User: The target is a DUF1697 domain-containing protein from Pseudomonadota.

Target sequence: MSLKVALMRSILVNGQRVKMEDARALVTKVGGKDVRSVIATGNLLFRSDEAPRILEDALEKACSDFYGRATEMVVKTSGEWQALLAANPFPEEAARAPSRLLVWAMRTPLPDKGLEQLLRRARGPERIARTESGDLYVWFGESLISESKIPAGFSLKALGTVGTNRNWNTAMKIAQAFGAMARG

Starting minibinder: MSEEEFFKLYSKLPEEVQIAINMFLASGAADDPKDLERFAKRKGVRKFIRKFLKARGLPVDLDPEEAMRELVAFIRSLFGDDIDFNFNQ

Here is the predicted structure of the unmutated complex.
Amino acid sequence: MSLKVALMRSILVNGQRVKMEDARALVTKVGGKDVRSVIATGNLLFRSDEAPRILEDALEKACSDFYGRATEMVVKTSGEWQALLAANPFPEEAARAPSRLLVWAMRTPLPDKGLEQLLRRARGPERIARTESGDLYVWFGESLISESKIPAGFSLKALGTVGTNRNWNTAMKIAQAFGAMARG
Amino acid sequence: MSEEEFFKLYSKLPEEVQIAINMFLASGAADDPKDLERFAKRKGVRKFIRKFLKARGLPVDLDPEEAMRELVAFIRSLFGDDIDFNFNQ
């Protein structure tokens, strides 16, 4: 069975905090094996031969059945995750200030219009890049987040697709956990 | 204030406010006093902080930086200091 990560768009569903014990149980319910969580913010690693799109739909349904509402799920294979991290266009920035670099995993490729409006929002040291896979990197540099125009560009309407972010530290922890699971 | 009360309050925030808070916390901006103070004054964030302070039994006119530190401290008490939040829709 291949390795997958499911990223919950929110760990707050129907006014309830998602406990990682319950989140792991949702993955088991949809047929995931060897289930792990990385950090308490909805990063679920598991083995499955099922396609990512099918897993996203099944997890969203399982979440809805359990909480009364769903949150969006973004599923990537370990290969897709490794390719996403290798495509990081800001490697020196990531090393210097990893929390200031956000990785946006998109459920479907970011449309050109979504990217164009984000690029218009980036000011000063801020940088935005879409990867070949249609995922996204956001570098804040030394900008004050409180004064950034970037966050408003991530509404579903402005973006044109569903995505969820993790900072570079978390992205690397997910990759490390994939490596550990592949060796065990 | 219970964890459940906090998240029910947070979940009612407009999408754009939730996204802003998520990115503020994920980026480590909470460690910058200037950013804390200015973020506390943002539309929507200010309204949320006032509701949070009231629910905590704290003065609703608390200094903006102190108010934001209280909110961040509460969130850290739930998730730890290594925070990468995804509290959006």
């Amino acid at each position: 069975m291949s390795l997958k990560v499911a990223l919950m768009r929110s760990i707050l569903v129907n006014g309830q905090r998602v406990k990682m014990e319950d989140a792991r149980a949702l993955v088991t319910k949809v047929g995931g094996k060897d289930v792990r969580s990385v950090i308490a913010t909805g990063n679920l690693l598991f083995r499955s031969d099922e396609a990512p799109r099918i897993l996203e739909d099944a997890l969203e349904k399982a979440c809805s059945d359990f909480y009364g509402r769903a949150t969006e799920m973004v599923v990537k294979t370990s290969g897709e995750w490794q390719a996403l991290l290798a495509a990081n266009p800001f490697p020196e920035e990531a090393a210097r200030a990893p929390s200031r670099l956000l990785v946006w995993a998109m459920r479907t490729p970011l449309p050109d219009k979504g990217l164009e409006q984000l690029l218009r929002r980036a000011r000063g040291p801020e940088r935005i890049a879409r990867t070949e896979s249609g995922d996204l990197y956001v570098w804040f540099g030394e900008s004050l987040i409180s004064e950034s125009k970037i966050p408003a560009g991530f509404s579903l309407k402005a973006l044109g697709t569903v995505g969820t972010n993790r900072n570079w530290n978390t992205a690397m922890k997910i990759a490390q956990a994939f490596g550990a699971m592949a060796r065990g | 204030m219970s964890e459940e009360e906090f998240f029910k309050l947070y979940s009612k925030l407009p999408e754009e406010v939730q996204i802003a808070i998520n990115m503020f916390l994920a980026s480590g901006a909470a460690d910058d006093p200037k950013d804390l103070e200015r973020f506390a004054k943002r539309k929507g964030v200010r309204k949320f902080i006032r509701k949070f302070l009231k629910a905590r039994g704290l003065p609703v006119d608390l200094d903006p930086e102190e108010a934001m530190r209280e909110l961040v401290a509460f969130i850290r008490s739930l998730f730890g200091d290594d925070i990468d939040f995804n509290f959006n829709q």

All structures and effects here come from comparing computed models of the complex, not from measurements.

Binder Phe7, in helix 1, rests on target Leu12 and Arg17. Binder Asp35, in helix 3, touches target Leu144 and hydrogen-bonds to Ile145 and Ser146. True or false: Phe7Tyr+Asp35Phe strengthens predicted binding.

Advisor: False; predicted binding gets weaker. Tyr7 keeps the old contacts and adds target Gly15, but Phe35 retains only target Leu144. A phenyl ring cannot replace aspartate's hydrogen bonds, which is the likely cost, although the mutations are not tested separately.

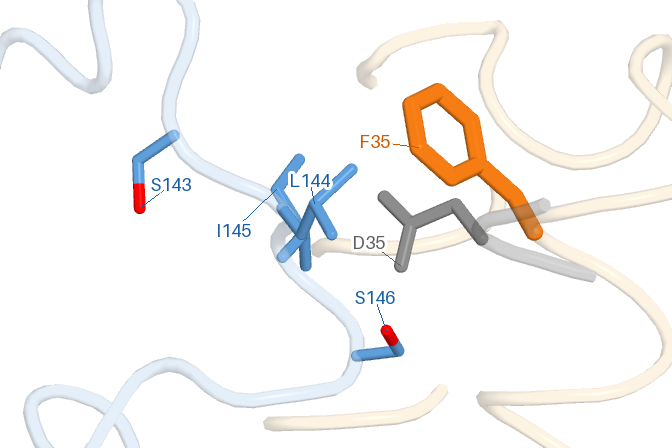
Asp35Phe beside target Leu144, Ile145 and Ser146, with the old side chain gray, the new one orange and target residues blue. Dashes in these pictures mark polar contacts in a single prediction; the discussion ignores those that don't recur across predictions.

User: Binder Glu4 has no steady target contact, while Ser27 in helix 2 touches target Ile145 and bonds through its backbone to Ser99. Is modelled binding preserved, improved, or reduced following Glu4Thr+Ser27Trp?

Advisor: Reduced. Thr4 stays uninvolved, and Trp27 spreads over target Leu102, Phe140, Ile145, Pro151 and Phe154. However, binder Glu15 loses its contacts, including a salt bridge to target Arg9. The bulky ring may shift the helix at the expense of its other end.

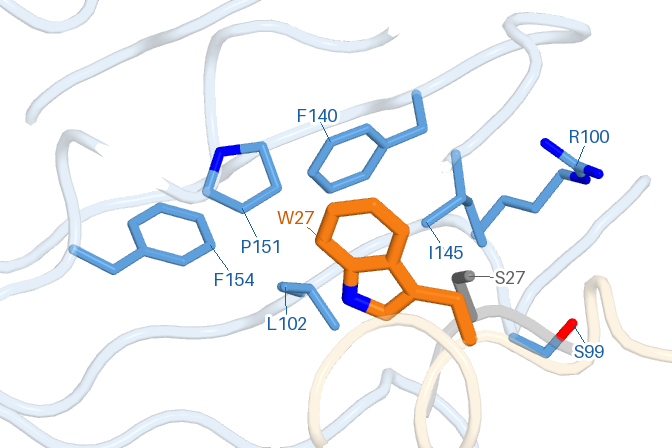
Ser27Trp with target Leu102, Phe140, Ile145, Pro151 and Phe154.

User: The backbone of binder Ala26 hydrogen-bonds to target Asn167, and binder Arg38 in helix 3 forms a salt bridge with target Glu147. Is Ala26His+Arg38Tyr predicted to bind less well than the parent sequence?

Advisor: Yes, much weaker binding is predicted. His26 adds contacts with target Leu102 and Asn165, while Tyr38 lies against target Leu144 and Glu147 without the salt bridge. Lost charge pairing, crowding by histidine, or both could be responsible.

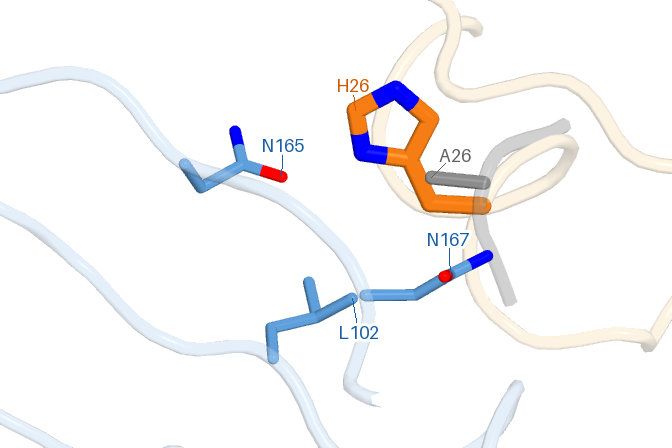
Ala26His with target Leu102, Asn165 and Asn167.

User: Asp32, in a binder loop, only grazes target Leu144. Is the Asp32Glu mutant worth pursuing for binding?

Advisor: No, it is predicted to bind worse. Glu32 finds no steady partner, and binder Arg42 stops resting against target Ser146. These small changes do not clearly explain the decline.

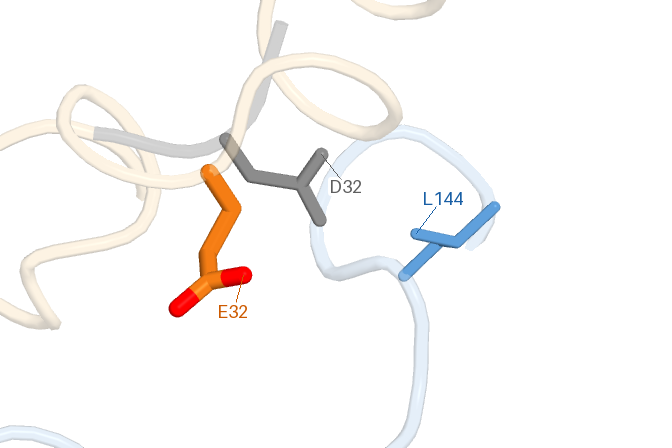
Asp32Glu near target Leu144.

User: In the binder's tail, Asp84 touches target Arg166 and hydrogen-bonds to Thr41, Asn167 and Thr170. It changes along with the peripheral Asp32. Classify the predicted effect of Asp32Met+Asp84Glu on affinity: enhancing, neutral, or detrimental?

Advisor: Detrimental. Met32 merely skims the target. Glu84 gains a salt bridge to target Arg166 but gives up the hydrogen bonds, and binder Phe87 and Asn88 lose contacts too. The longer side chain may displace the tail, though position 32 could also contribute.

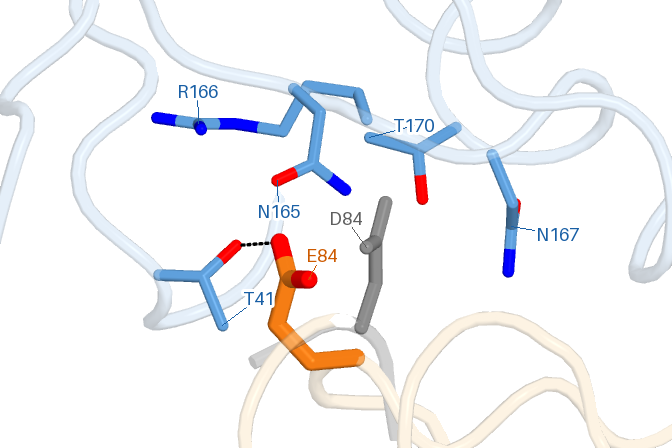
Asp84Glu with target Thr41, Arg166, Asn167 and Thr170.

User: Binder Phe79 in helix 5 sits against target Ile11 and Arg17, and Phe87 in the binder's tail also meets Ile11. Good or bad for predicted binding: Phe79Leu+Phe87Tyr?

Advisor: Bad. Leu79 keeps only target Ile11, Tyr87 moves to target Leu12, and binder Asn88 loses its backbone bond to target Ser10. The phenylalanines probably fit this loop better, but their separate contributions are unknown.

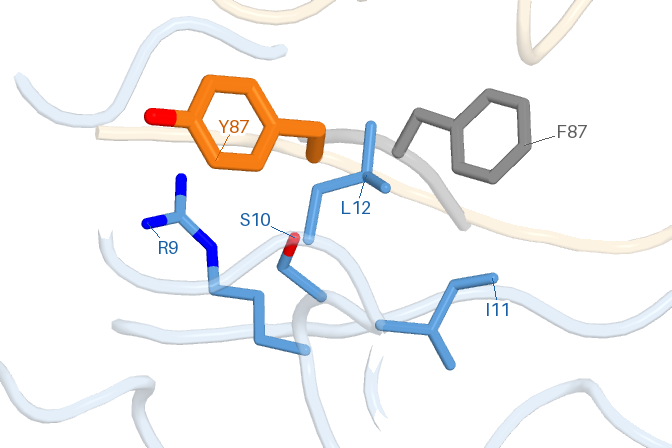
Phe87Tyr with target Ser10, Ile11 and Leu12.

User: Binder Met23 in helix 2 nestles against target Leu102, Trp104, Pro151 and Phe154. True or false: Met23Glu strengthens predicted binding.

Advisor: False; predicted binding gets far weaker. The mutant cannot be placed reliably on the target, so its contacts are unknown. Burying a carboxylate in this hydrophobic patch would strip away its water with little compensation, a likely explanation.

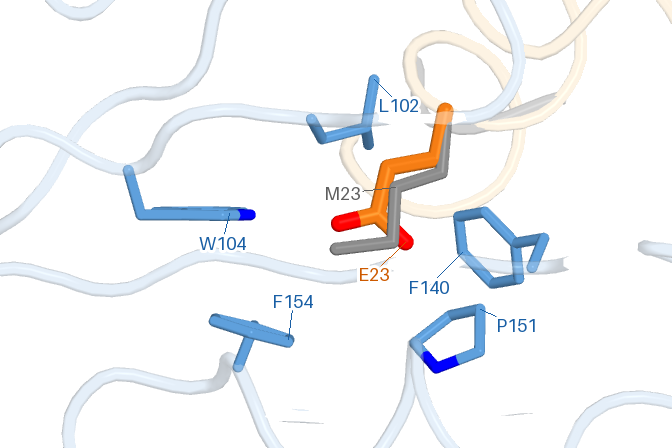
Met23Glu laid onto the parent sequence's pose, with target Leu102, Trp104, Pro151 and Phe154.

User: Binder Ala29, in the loop after helix 2, leans on target Ile145. Is modelled binding preserved, improved, or reduced following Ala29Gly?

Advisor: Improved, so this mutant becomes the parent sequence. Gly29 only brushes Ile145, while binder Ser27 gains contact with target Phe140 and loses its backbone bond to target Ser99. Glycine's small size and flexibility may let the helix end settle against the hydrophobic patch.

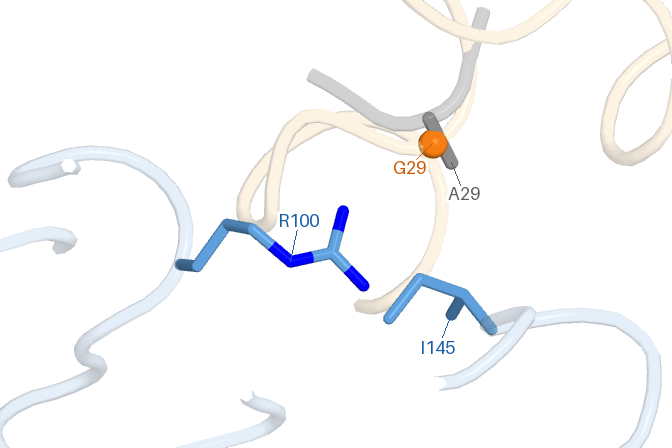
Ala29Gly with target Arg100 and Ile145.

User: Binder Ser11 in helix 1 now lightly touches target Leu12 and Gly15, and binder Leu78 in helix 5 grazes target Arg17. Would Ser11Asp+Leu78Arg be expected to bind less well than the parent sequence?

Advisor: No, comparable binding is expected, and neither mutation is kept. Asp11 forms a salt bridge with target Arg69, and the Arg78 backbone bonds to target Arg17. Such polar contacts may only repay the cost of displacing water.

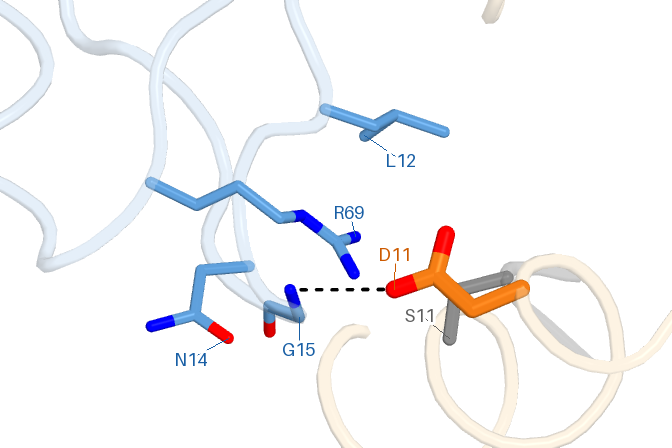
Ser11Asp with target Leu12, Gly15 and Arg69.

User: Binder Phe24 in helix 2 contacts target Ile145, while binder Phe79 now covers target Ile11, Arg17 and Ala40. Is Phe24Tyr+Phe79Glu worth pursuing for binding?

Advisor: No, it is predicted to bind far worse. Tyr24 still meets Ile145, but Glu79 abandons the old contacts and just skims target Thr41. Losing nonpolar coverage at position 79 is the likelier cause, consistent with the earlier Leu79 mutant, although neither isolates it.

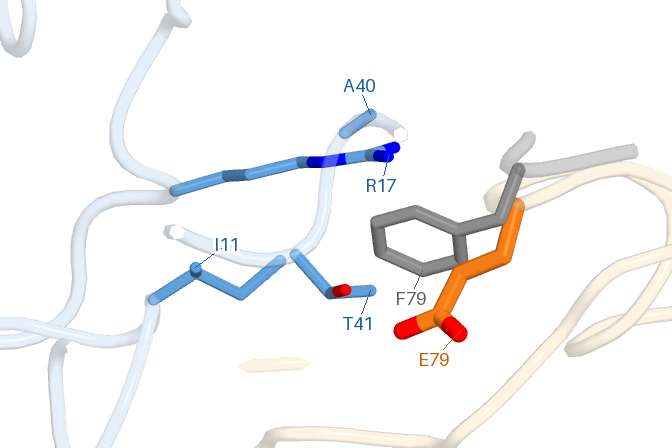
Phe79Glu with target Ile11, Arg17, Ala40 and Thr41.

User: Binder Ala26 has its backbone bond to target Asn167, and binder Ser27 now lies against target Leu102, Phe140 and Ile145. Classify the predicted effect of Ala26Ser+Ser27Ala on affinity: enhancing, neutral, or detrimental?

Advisor: Enhancing, and both mutations join the parent sequence. Each position keeps its partners, so the contacts alone do not explain the gain. Alanine may suit the hydrophobic surroundings of position 27 by shedding a hydroxyl without adding bulk, but Ser26 could also matter.

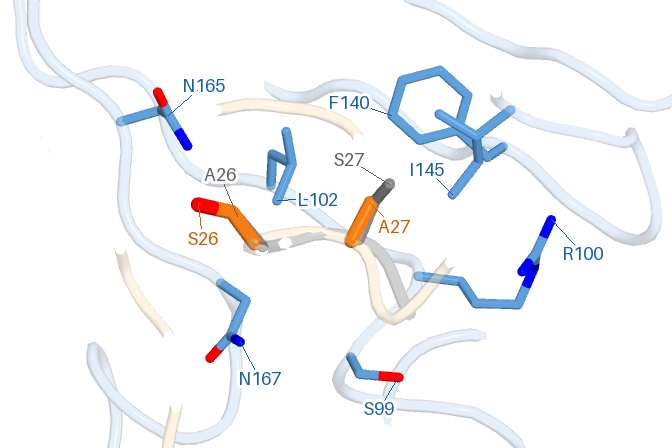
Ala26Ser+Ser27Ala with target Leu102, Phe140, Ile145 and Asn167.

User: Binder loop residue Asp63 makes no lasting target contact, and the backbone of Asn88 in the tail bonds to target Ser10. Good or bad for predicted binding: Asp63Ser+Asn88Thr?

Advisor: Neither good nor bad, so the parent sequence stays. Ser63 remains uninvolved and Thr88 keeps the bond, presumably because a backbone interaction can tolerate either side chain.

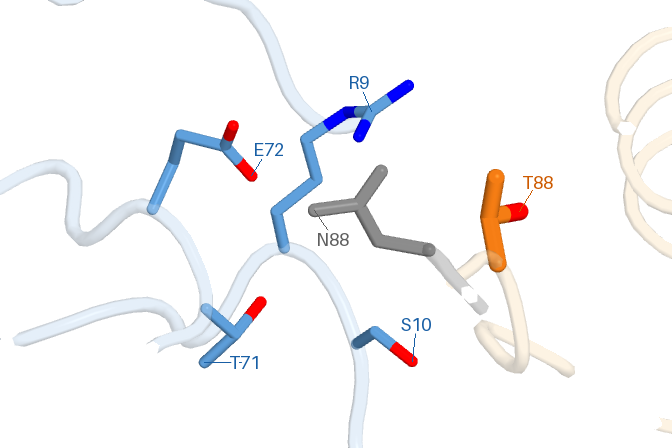
Asn88Thr with target Arg9 and Ser10.

User: Binder loop residue Gly28 brushes target Ser99 and Arg100, while binder Asp35 hydrogen-bonds to target Ile145 and Ser146. True or false: Gly28Glu+Asp35Leu strengthens predicted binding.

Advisor: False; predicted binding gets much weaker. Glu28 pairs with target Arg100 and takes over bonds to the Ile145 and Ser146 backbone, while Leu35 touches only target Leu144. Binder Met23, Phe24 and Ala27 all lose some hydrophobic contact, suggesting that relocating the carboxylate unseats helix 2.

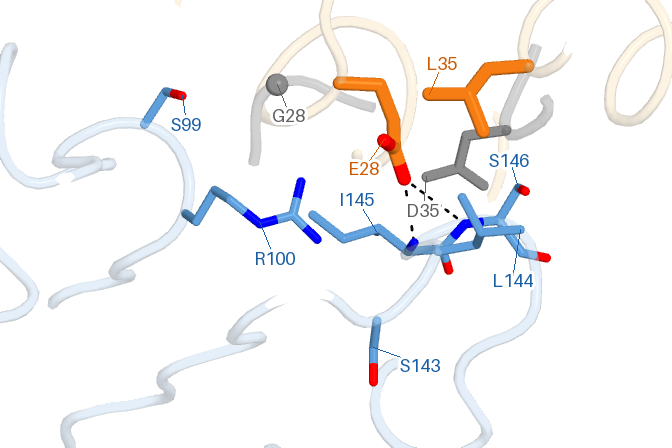
Gly28Glu+Asp35Leu with target Arg100, Leu144, Ile145 and Ser146.

User: Binder Asp35 holds target Leu144 through Ser146, and Phe85 in the binder's tail just reaches target Thr41. Is modelled binding preserved, improved, or reduced following Asp35Thr+Phe85Gln?

Advisor: Greatly reduced. Thr35 only grazes target Leu144 and Ser146, and Gln85 has no steady partner. Although polar, threonine loses the hydrogen bonds just as phenylalanine and leucine do. This suggests a need for aspartate's carboxylate, a good acceptor for backbone amides, though each replacement comes with another mutation.

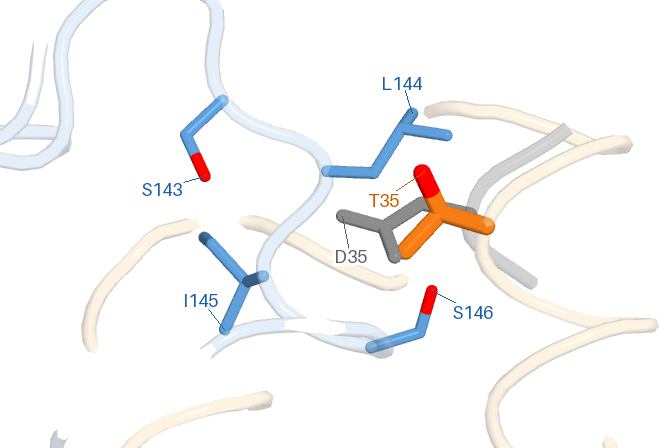
Asp35Thr with target Leu144, Ile145 and Ser146.

User: Binder Met23 now contacts target Trp104, Phe140, Pro151 and Phe154, and binder Asn88 has its backbone bond to target Ser10. Is Met23Thr+Asn88Thr predicted to bind less well than the parent sequence?

Advisor: No; better binding is predicted, and both mutations are kept. Thr23 retains those partners except Trp104, and Thr88 adds contact with target Arg9. Threonine is compact and, unlike glutamate, uncharged, so it may sit comfortably on the patch. The earlier neutral mutant containing Asn88Thr points toward position 23, without proving it.

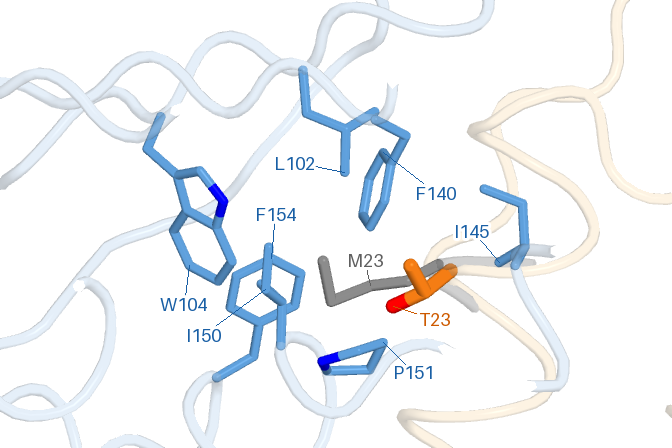
Met23Thr with target Trp104, Phe140, Pro151 and Phe154.

User: Binder Arg38 forms its salt bridge with target Glu147, while binder Arg56 in helix 4 has no steady target contact. Is Arg38Lys+Arg56Gln worth pursuing?

Advisor: Not for binding; it is predicted to be essentially unchanged, so the parent sequence stays. Lys38 keeps the salt bridge and also touches target Leu144, while Gln56 remains uninvolved. Either positive side chain seems to serve at position 38.

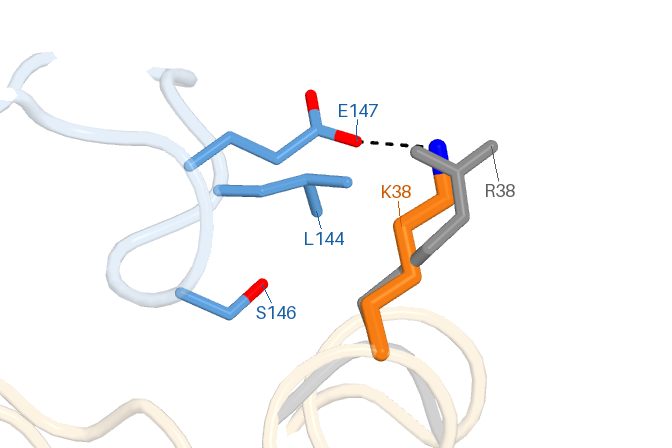
Arg38Lys with target Leu144, Ser146 and Glu147.

User: Which design is best overall?

Advisor: It carries Met23Thr+Ala26Ser+Ser27Ala+Ala29Gly+Asn88Thr and is predicted to bind far better than the start.

Final sequence: MSEEEFFKLYSKLPEEVQIAINTFLSAGGADDPKDLERFAKRKGVRKFIRKFLKARGLPVDLDPEEAMRELVAFIRSLFGDDIDFNFTQ

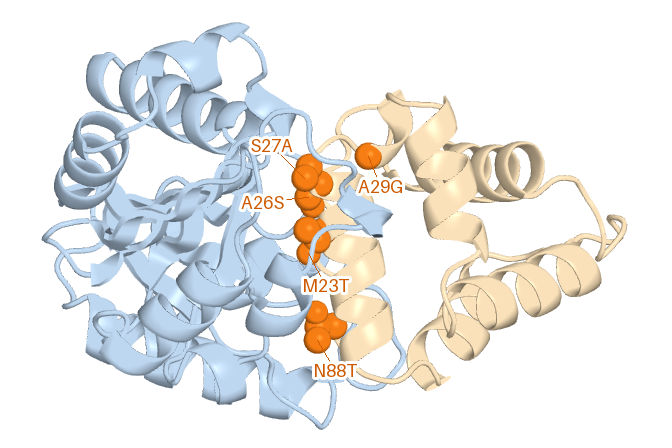
The final complex, with the target pale blue, the binder pale orange and side chains that differ from the start as orange spheres.

User: What does this target want from a binder?

Advisor: The predictions favor compact, uncharged residues at binder positions 23 and 27, facing target Phe140, Ile145, Pro151 and Phe154. Binder Ile19 and Phe24 add hydrophobic contact, Ser26 accompanies Ala27, and glycine is preferred at 29.

They also favor keeping binder Asp35 for hydrogen bonds to target Ile145 and Ser146, and a positive residue at binder position 38 opposite target Glu147. Binder Phe79 and Phe87 cover target Ile11, while binder Asp84, Asn86 and Thr88 fasten the tail with hydrogen bonds.

They argue against a negative charge at binder positions 23 or 79, large rings at 26 or 27, and lengthening Asp32 or Asp84, although most of that evidence comes from paired mutations. Extra contacts bring no predicted gain in the mutants that give up these polar anchors.